Nanobody variants against a RelE/ParE family toxin

The target is a type II toxin-antitoxin system RelE/ParE family toxin from Cyanophyceae.

Target sequence: MPRHIEFTDKAFEGLESLTAVVRERVFKKVRWINENFDDIRHQSLSSNLSGLFKLRIGDYRVIYSFDDDFITIHQVGHRRDIYSD

Starting nanobody, numbered sequentially along its chain: EVQLVESGGGLVQPGGSLRLSCAASGFTSSRMINGWFRQAPGQEREFVAAIIWRGGRIDYSDSAEGRFTISRDNAKNTVYLQMNSLKPEDTGVYFCARLYPSSSHIYSLVWGQGTQVTVSS

A model of the two together, with the target as the first chain:
């Protein structure tokens, strides 16, 4: 069953800052992850216990987590901005 | 919960115009993104236009720029898509979408049911 997709405040701010082209790529890729959830290797963020995963879209990154019902997008932004946090 | 209802679709000749409306029930906020998307049979849903409520920023796809105009009417809680110089390749189901604050610190994406636009002689 596809999960519901949600965005945090920080992720929403990231979406607002993107160009239309990049934003569309983010939505398309997030939808693809949800549709293929069991078949892909989710790439964890560097922390062993964070429960966070990353998605690469060119120079941009999407940080997400999931449970049985939701995929939660925590952050969207250029890789430089993601690493400075 | 926000619900979106599209209207204004129809059959039009090439070169014609249509105005789509997306009426939203319930919540409004300065922290929303509204968009229009379209889907032709057998194709993926594609971006057409977006309005970011904070700052009033507007984005268009390459195919829409110069021909389509997205706008909003805050009093009616409605977003519009004015489509001019329509071409057969604009044919498809047009969906509006809203990304809105649905709970504390969470934004949800909601879609309308779609309205058919057919551009044909």
């Amino acid at each position: 069953m596809p999960r519901h997709i949600e965005f945090t405040d920080k992720a929403f701010e990231g979406l607002e800052s993107l160009t239309a082209v990049v934003r569309e790529r983010v939505f398309k890729k997030v939808r693809w992850i949800n549709e293929n959830f069991d078949d892909i290797r989710h790439q964890s963020l560097s922390s062993n216990l964070s429960g966070l995963f990353k998605l690469r879209i060119g120079d941009y990154r999407v940080i997400y987590s999931f449970d049985d019902d939701f995929i939660t997008i925590h952050q969207v932004g250029h890789r430089r901005d993601i690493y400075s946090d | 919960e926000v619900q979106l209802v599209e209207s204004g679709g129809g059959l039009v000749q090439p070169g014609g115009s249509l105005r789509l409306s997306c009426a939203a029930s319930g919540f409004t906020s300065s922290r929303m993104i509204n968009g229009w998307f379209r889907q032709a049979p057998g194709q993926e849903r594609e971006f057409v236009a977006a309005i970011i409520w904070r700052g009033g920023r507007i984005d268009y796809s390459d195919s829409a720029e110069g021909r389509f105009t997205i706008s909003r009417d805050n009093a009616k809680n409605t977003v519009y898509l004015q489509m001019n110089s329509l071409k057969p390749e604009d044919t498809g189901v047009y969906f509006c979408a809203r990304l809105y604050p649905s709970s504390s610190h969470i934004y949800s994406l909601v879609w309308g049911q779609g309205t058919q636009v057919t551009v044909s002689s």

All structures and binding effects described here are computed, and only experiments could confirm them.

The first variant carries I33L in CDR1, where the nanobody's Ile33 rests against target Phe12. Predicted binding is essentially unchanged. Leucine touches target Phe27 instead, so an aliphatic side chain of the same size appears to trade one aromatic neighbor for another. The starting design remains the template, the best design so far and the basis for the next variant.

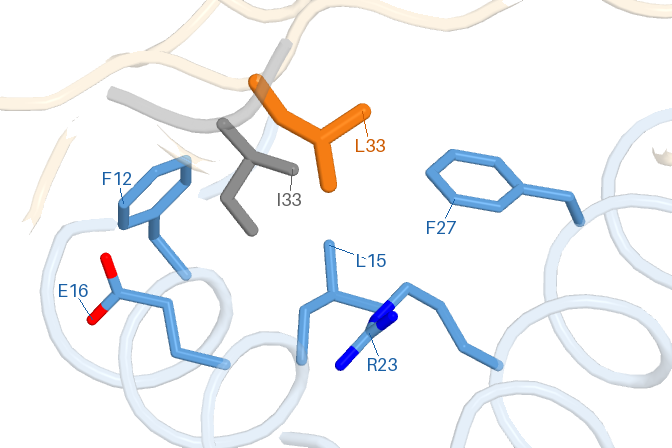
The I33L site, with the old side chain in gray, the new one in orange and target residues, including Phe12 and Phe27, in blue. Dashes in these pictures mark polar contacts in a single prediction; only those that persist from model to model count as bonds in the text.

The next variant combines D59W with I106F. In CDR2, Asp59 touches target Ala20 and forms a salt bridge with target Arg23, while Ile106 in CDR3 lies against target Glu6. The pair is expected to hurt binding severely, and no reliable complex emerges. Losing the salt bridge and adding two bulky rings are both plausible causes.

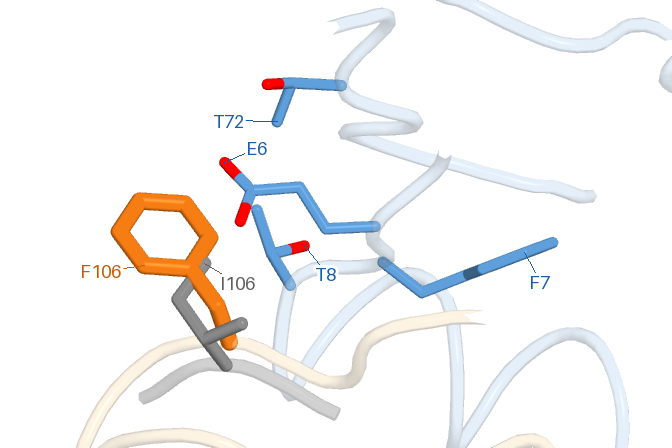
I106F beside target Glu6, Phe7, Thr8 and Thr72.

I33Q and I52H replace two isoleucines, Ile33 against target Phe12 and Ile52, in CDR2, against target Glu16. Together they are expected to hurt badly. This nanobody cannot be placed on the target with confidence. More polar side chains may suit these packing positions poorly, though neither mutation can be blamed individually.

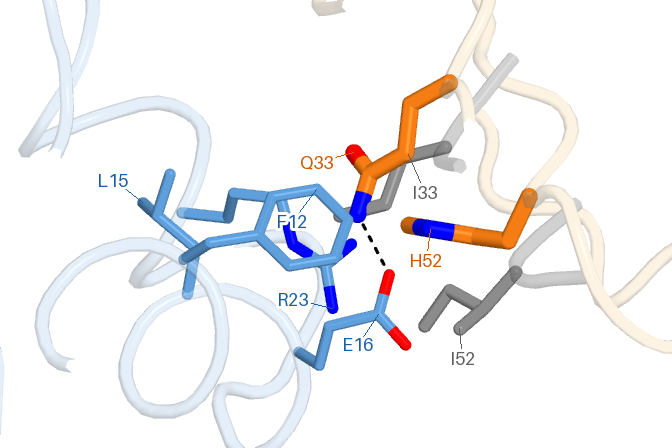
I33Q and I52H with target Phe12, Leu15, Glu16 and Arg23.

R54I changes a CDR2 arginine that only grazes target Glu16. The mutation is expected to help greatly, and this variant becomes the template. Ile54 makes no lasting contact with the target, but the nanobody's Arg31 gains a salt bridge to Glu16. The benefit is probably indirect: removing one arginine may leave that carboxylate free for another.

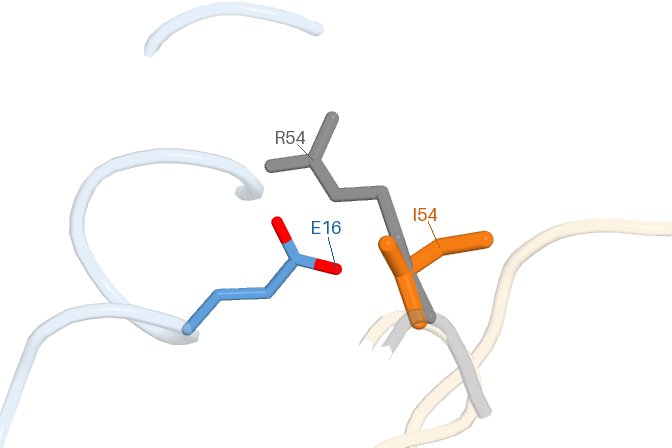
R54I shown with target Glu16.

R31H and I106R are then made together. In the template, Arg31 of CDR1 touches target Phe12 and pairs with Glu16, while Ile106 contacts target Glu6. The combination is expected to hurt and is set aside. His31 keeps the Phe12 contact but offers Glu16 only a hydrogen bond. Arg106 forms a salt bridge with Glu6 and reaches target Thr72, yet the neighboring His105 loses its backbone hydrogen bond to target Asp9. The new ion pair apparently fails to repay these losses.

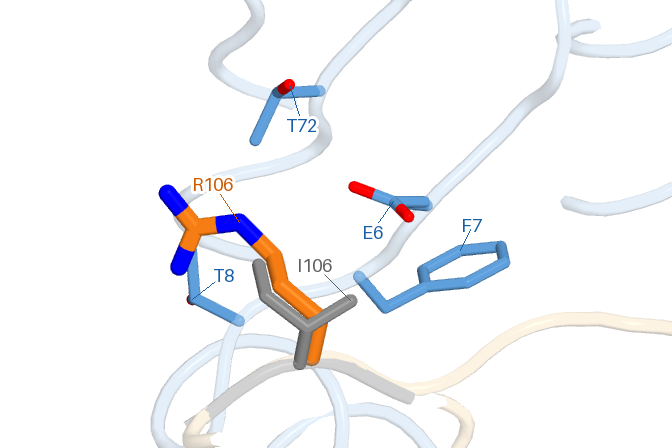
I106R among target Glu6, Phe7, Thr8 and Thr72.

L99V shortens a CDR3 leucine that sits against target Phe7 and Phe12. The expected effect is neutral, so the template keeps leucine. Valine retains both contacts and adds target Phe27, which suggests that this aromatic patch can accommodate a smaller aliphatic partner.

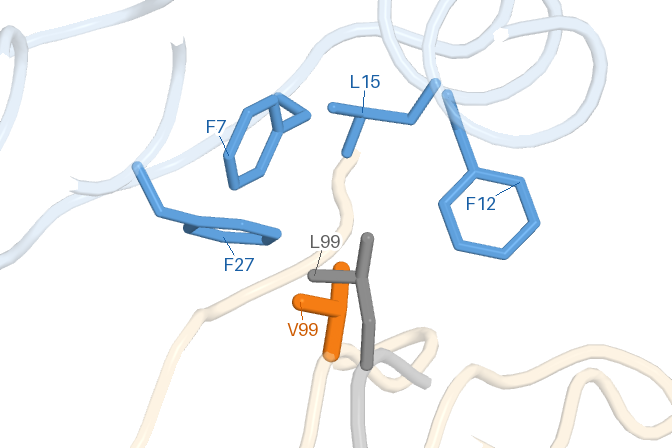
L99V with target Phe7, Phe12, Leu15 and Phe27.

S104D and H105S alter adjacent CDR3 residues. Ser104 has no stable target contact, whereas His105 lies against target Asp9 and hydrogen bonds to it, both between backbones and through a side chain. This variant is expected to hurt binding greatly. Ser105 preserves the hydrogen bonding but loses the packing, Asp104 finds no partner, and Ile106 gains a contact with target Thr8. The cost may come from the missing histidine ring or from added negative charge near an acidic surface.

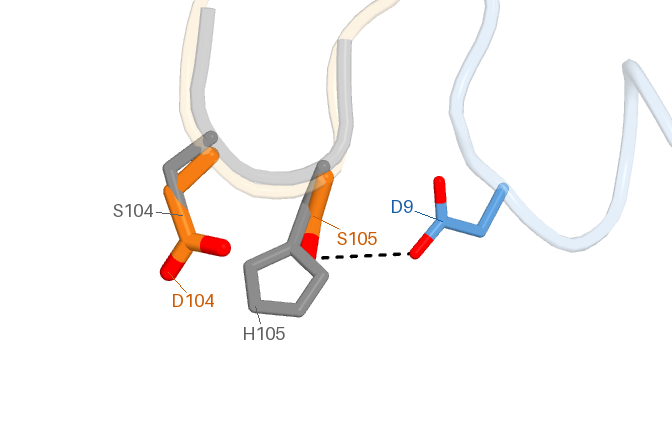
S104D and H105S shown with target Asp9.

Another CDR3 variant joins L99I to S108F. Leu99 contacts target Phe7 and Phe12, and Ser108 just brushes target Ile5 and Glu6. Binding is expected to be badly hurt. Ile99 keeps the old contacts and adds target Phe27, Phe108 settles against Glu6, and further packing appears elsewhere, so the contacts do not explain the result. Since valine is tolerated at 99, the large ring at 108 is a suspect, but isoleucine is not cleared.

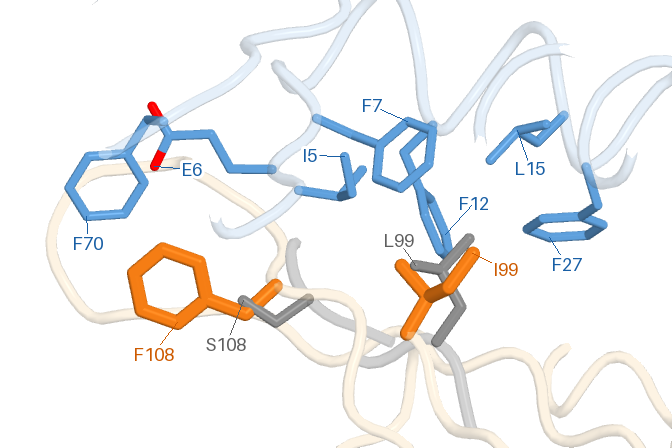
L99I and S108F with target residues including Ile5, Glu6, Phe7, Phe12 and Phe27.

D59E lengthens the CDR2 aspartate that touches target Ala20 and pairs with Arg23. It is expected to help, and it joins R54I in the template. Glu59 keeps both interactions and adds a hydrogen bond to the Ala20 backbone. The extra methylene probably lets the carboxylate reach the main chain without giving up the arginine.

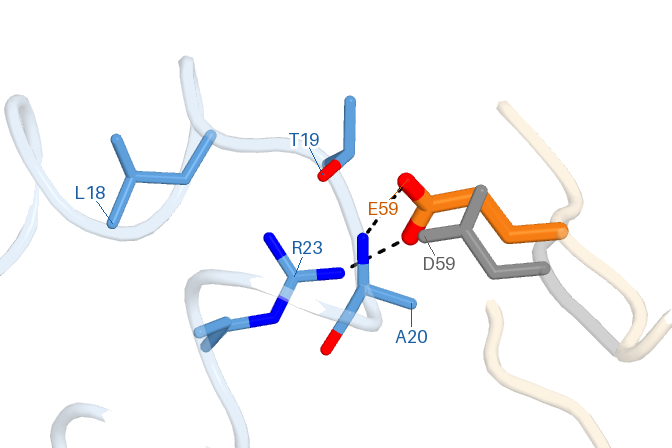
D59E beside target Leu18, Thr19, Ala20 and Arg23.

W53G is next paired with L99V. Trp53 in CDR2 has no persistent target contact, and Leu99 rests on target Phe7 and Phe12. The pair is expected neither to help nor to hurt, leaving the template as it is. Gly53 skims target Glu16, while Val99 adds contacts with target Leu15 and Phe27. Packing shifts elsewhere and Glu59 loses its hydrogen bond to the target backbone, so gains and losses may cancel.

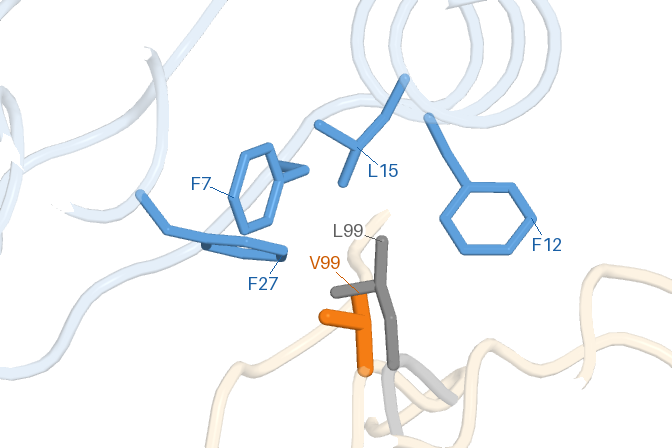
L99V amid target Phe7, Phe12, Leu15 and Phe27.

Y107F and L109V trim two CDR3 side chains. Tyr107 shares a backbone hydrogen bond with target Phe7 and lies against Asp9 and Phe12, while Leu109 touches target Phe27. These mutations are expected to help, and both enter the template. Phe107 keeps the tyrosine's interactions and also packs against Phe7, which Val109 only grazes. The nanobody's Arg31 gains a salt bridge to Asp9, and its Ile33 loses contact with target Glu16. A ring without a hydroxyl may fit the aromatic patch better, although the credit belongs to the pair.

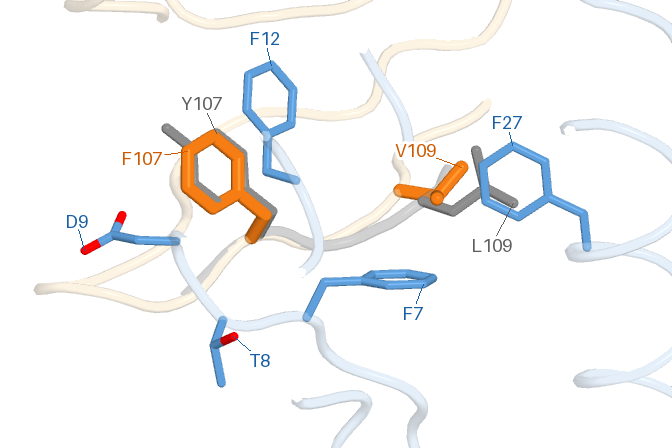
Y107F and L109V with target Phe7, Thr8, Asp9, Phe12 and Phe27.

S108T adds a methyl group to Ser108, which lightly touches target Ile5 and Glu6. No appreciable change in binding is expected, and serine stays. Thr108 rests on Glu6, and the nanobody's Ile33 picks up target Leu15 and Glu16. There seems to be room for a small branch here, but little reward for it.

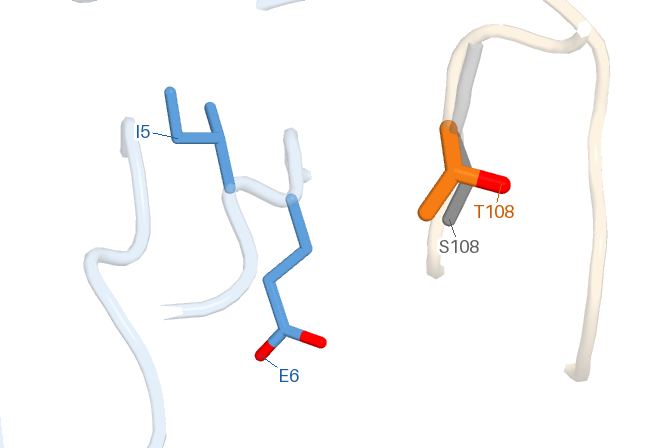
S108T next to target Ile5 and Glu6.

R31I replaces the CDR1 arginine that now forms salt bridges with target Asp9 and Glu13. This single mutation is expected to hurt severely, and it yields no dependable binding pose. Isoleucine can neither balance the acidic patch nor hydrogen bond to it through its side chain, which is the likely cause.

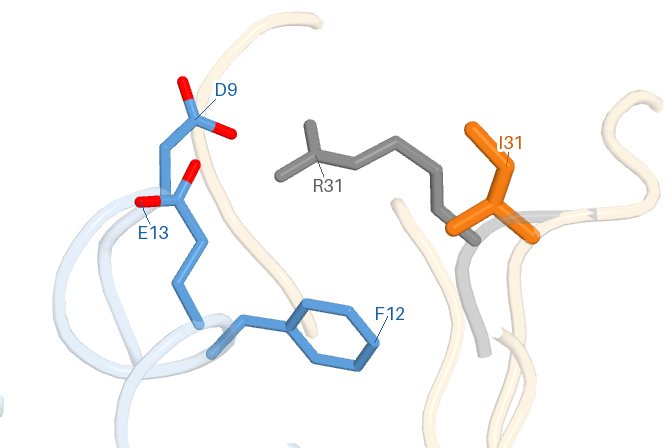
R31I laid onto the template's pose, with target Asp9, Phe12 and Glu13.

E59V exchanges the glutamate that touches target Ala20, bonds to its backbone and pairs with Arg23. Valine is expected to hurt greatly. The modelled complex is too uncertain to show new contacts, but a short nonpolar side chain could supply neither polar interaction, and their loss probably accounts for the effect.

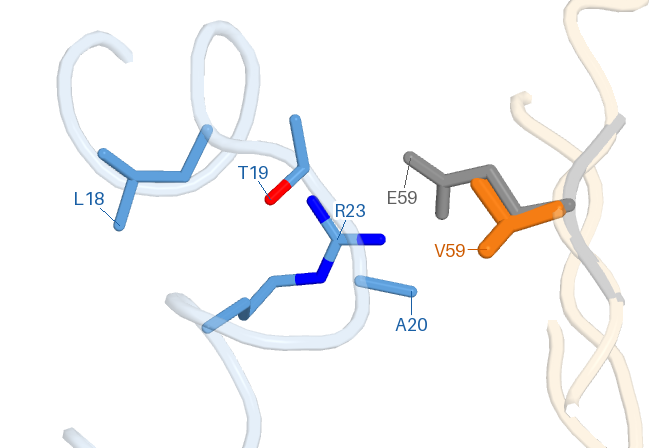
E59V superimposed on the template's pose, with target Leu18, Thr19, Ala20 and Arg23.

E59N puts a neutral amide at the same position, facing target Ala20 and Arg23. It too is expected to hurt badly. Asn59 still touches Ala20 but misses its backbone, and it holds Arg23 by a hydrogen bond in place of a salt bridge. Elsewhere in the nanobody, Arg31 loses its salt bridge to target Glu13, Phe47 leaves Ala20, and Glu44 comes close to the like-charged target Glu35. Polarity alone appears to be a poor substitute for negative charge at 59.

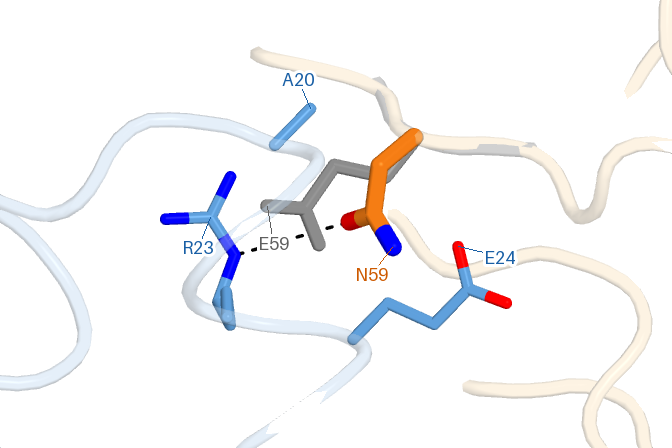
E59N with the template laid onto the variant's pose, beside target Ala20, Arg23 and Glu24.

M32Y and H105K modify CDR1 and CDR3 together. Met32 makes only glancing contact with target Phe12, and His105 hydrogen bonds to target Asp9. The combination is expected to hurt severely. Tyr32 remains marginal, Ile33 gains contact with target Glu16, and Lys105 keeps only the backbone bond, forming no salt bridge despite its charge. Histidine's shape may matter at Asp9, but the tyrosine could also disturb its own loop.

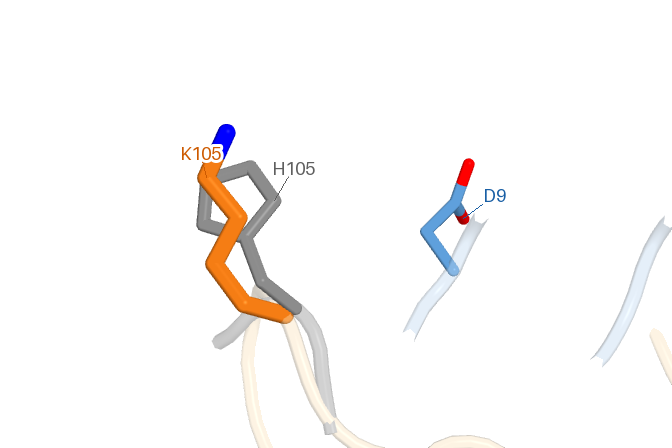
H105K beside target Asp9.

I33Y introduces an aromatic ring where Ile33 meets target Phe12. It is expected to hurt greatly, and no trustworthy pose is obtained. Given that leucine is tolerated, tyrosine is probably too large or too polar for this space.

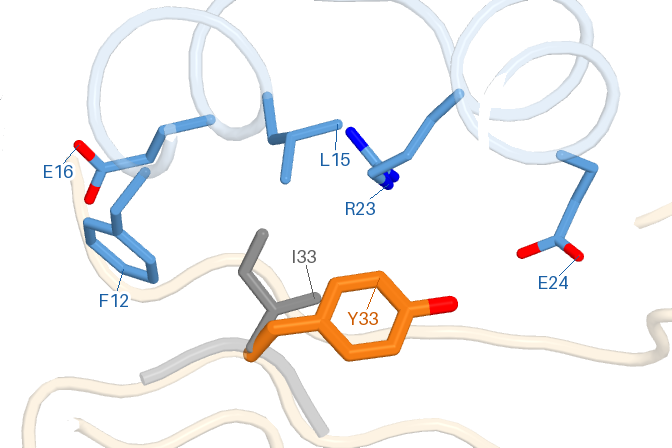
I33Y laid onto the template's pose, with target Phe12, Leu15, Glu16, Arg23 and Glu24.

The best design of the series carries R54I, D59E, Y107F and L109V. Its interface is modelled with confidence, and it is predicted to bind far better than the starting nanobody.

Final sequence: EVQLVESGGGLVQPGGSLRLSCAASGFTSSRMINGWFRQAPGQEREFVAAIIWIGGRIEYSDSAEGRFTISRDNAKNTVYLQMNSLKPEDTGVYFCARLYPSSSHIFSVVWGQGTQVTVSS

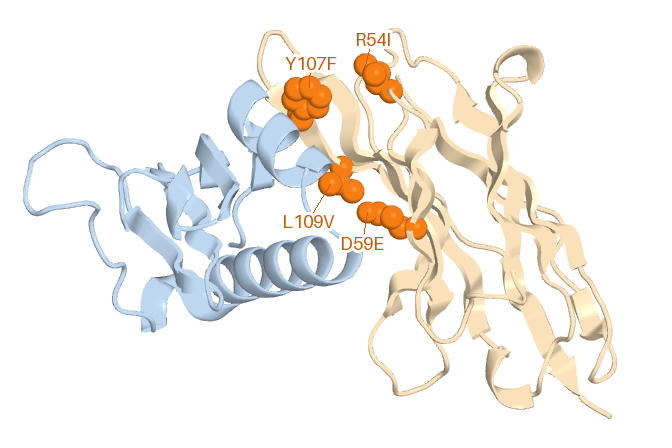
The whole final complex, with the target in pale blue, the nanobody in pale orange and side chains that differ from the start as orange spheres.

Against this target, the predictions favor a hydrophobic center flanked by complementary charges. At the center, target Phe7 and Phe12 are best met by medium-sized aliphatic side chains, isoleucine or leucine at nanobody position 33 and leucine or valine at 99, together with a ring at 107, preferably phenylalanine accompanied by Val109. The backbones of residues 105 and 107 fasten CDR3 to target Asp9 and Phe7. Further packing comes from Ile106 on target Glu6, Ile52 on target Glu16, and the framework's Phe37 and Phe47 on target Glu24.

On the flanks, the predictions favor arginine at 31 for target Asp9 and Glu13, and a carboxylate at 59 for target Arg23, with glutamate preferred to aspartate. Isoleucine outperforms arginine at 54 even without a lasting contact. The changes to avoid are removing the charge at 31 or 59 and placing tyrosine at 33. Replacing His105 or Ile106, or putting a large ring at 108, also looks risky, although that evidence comes only from paired mutations.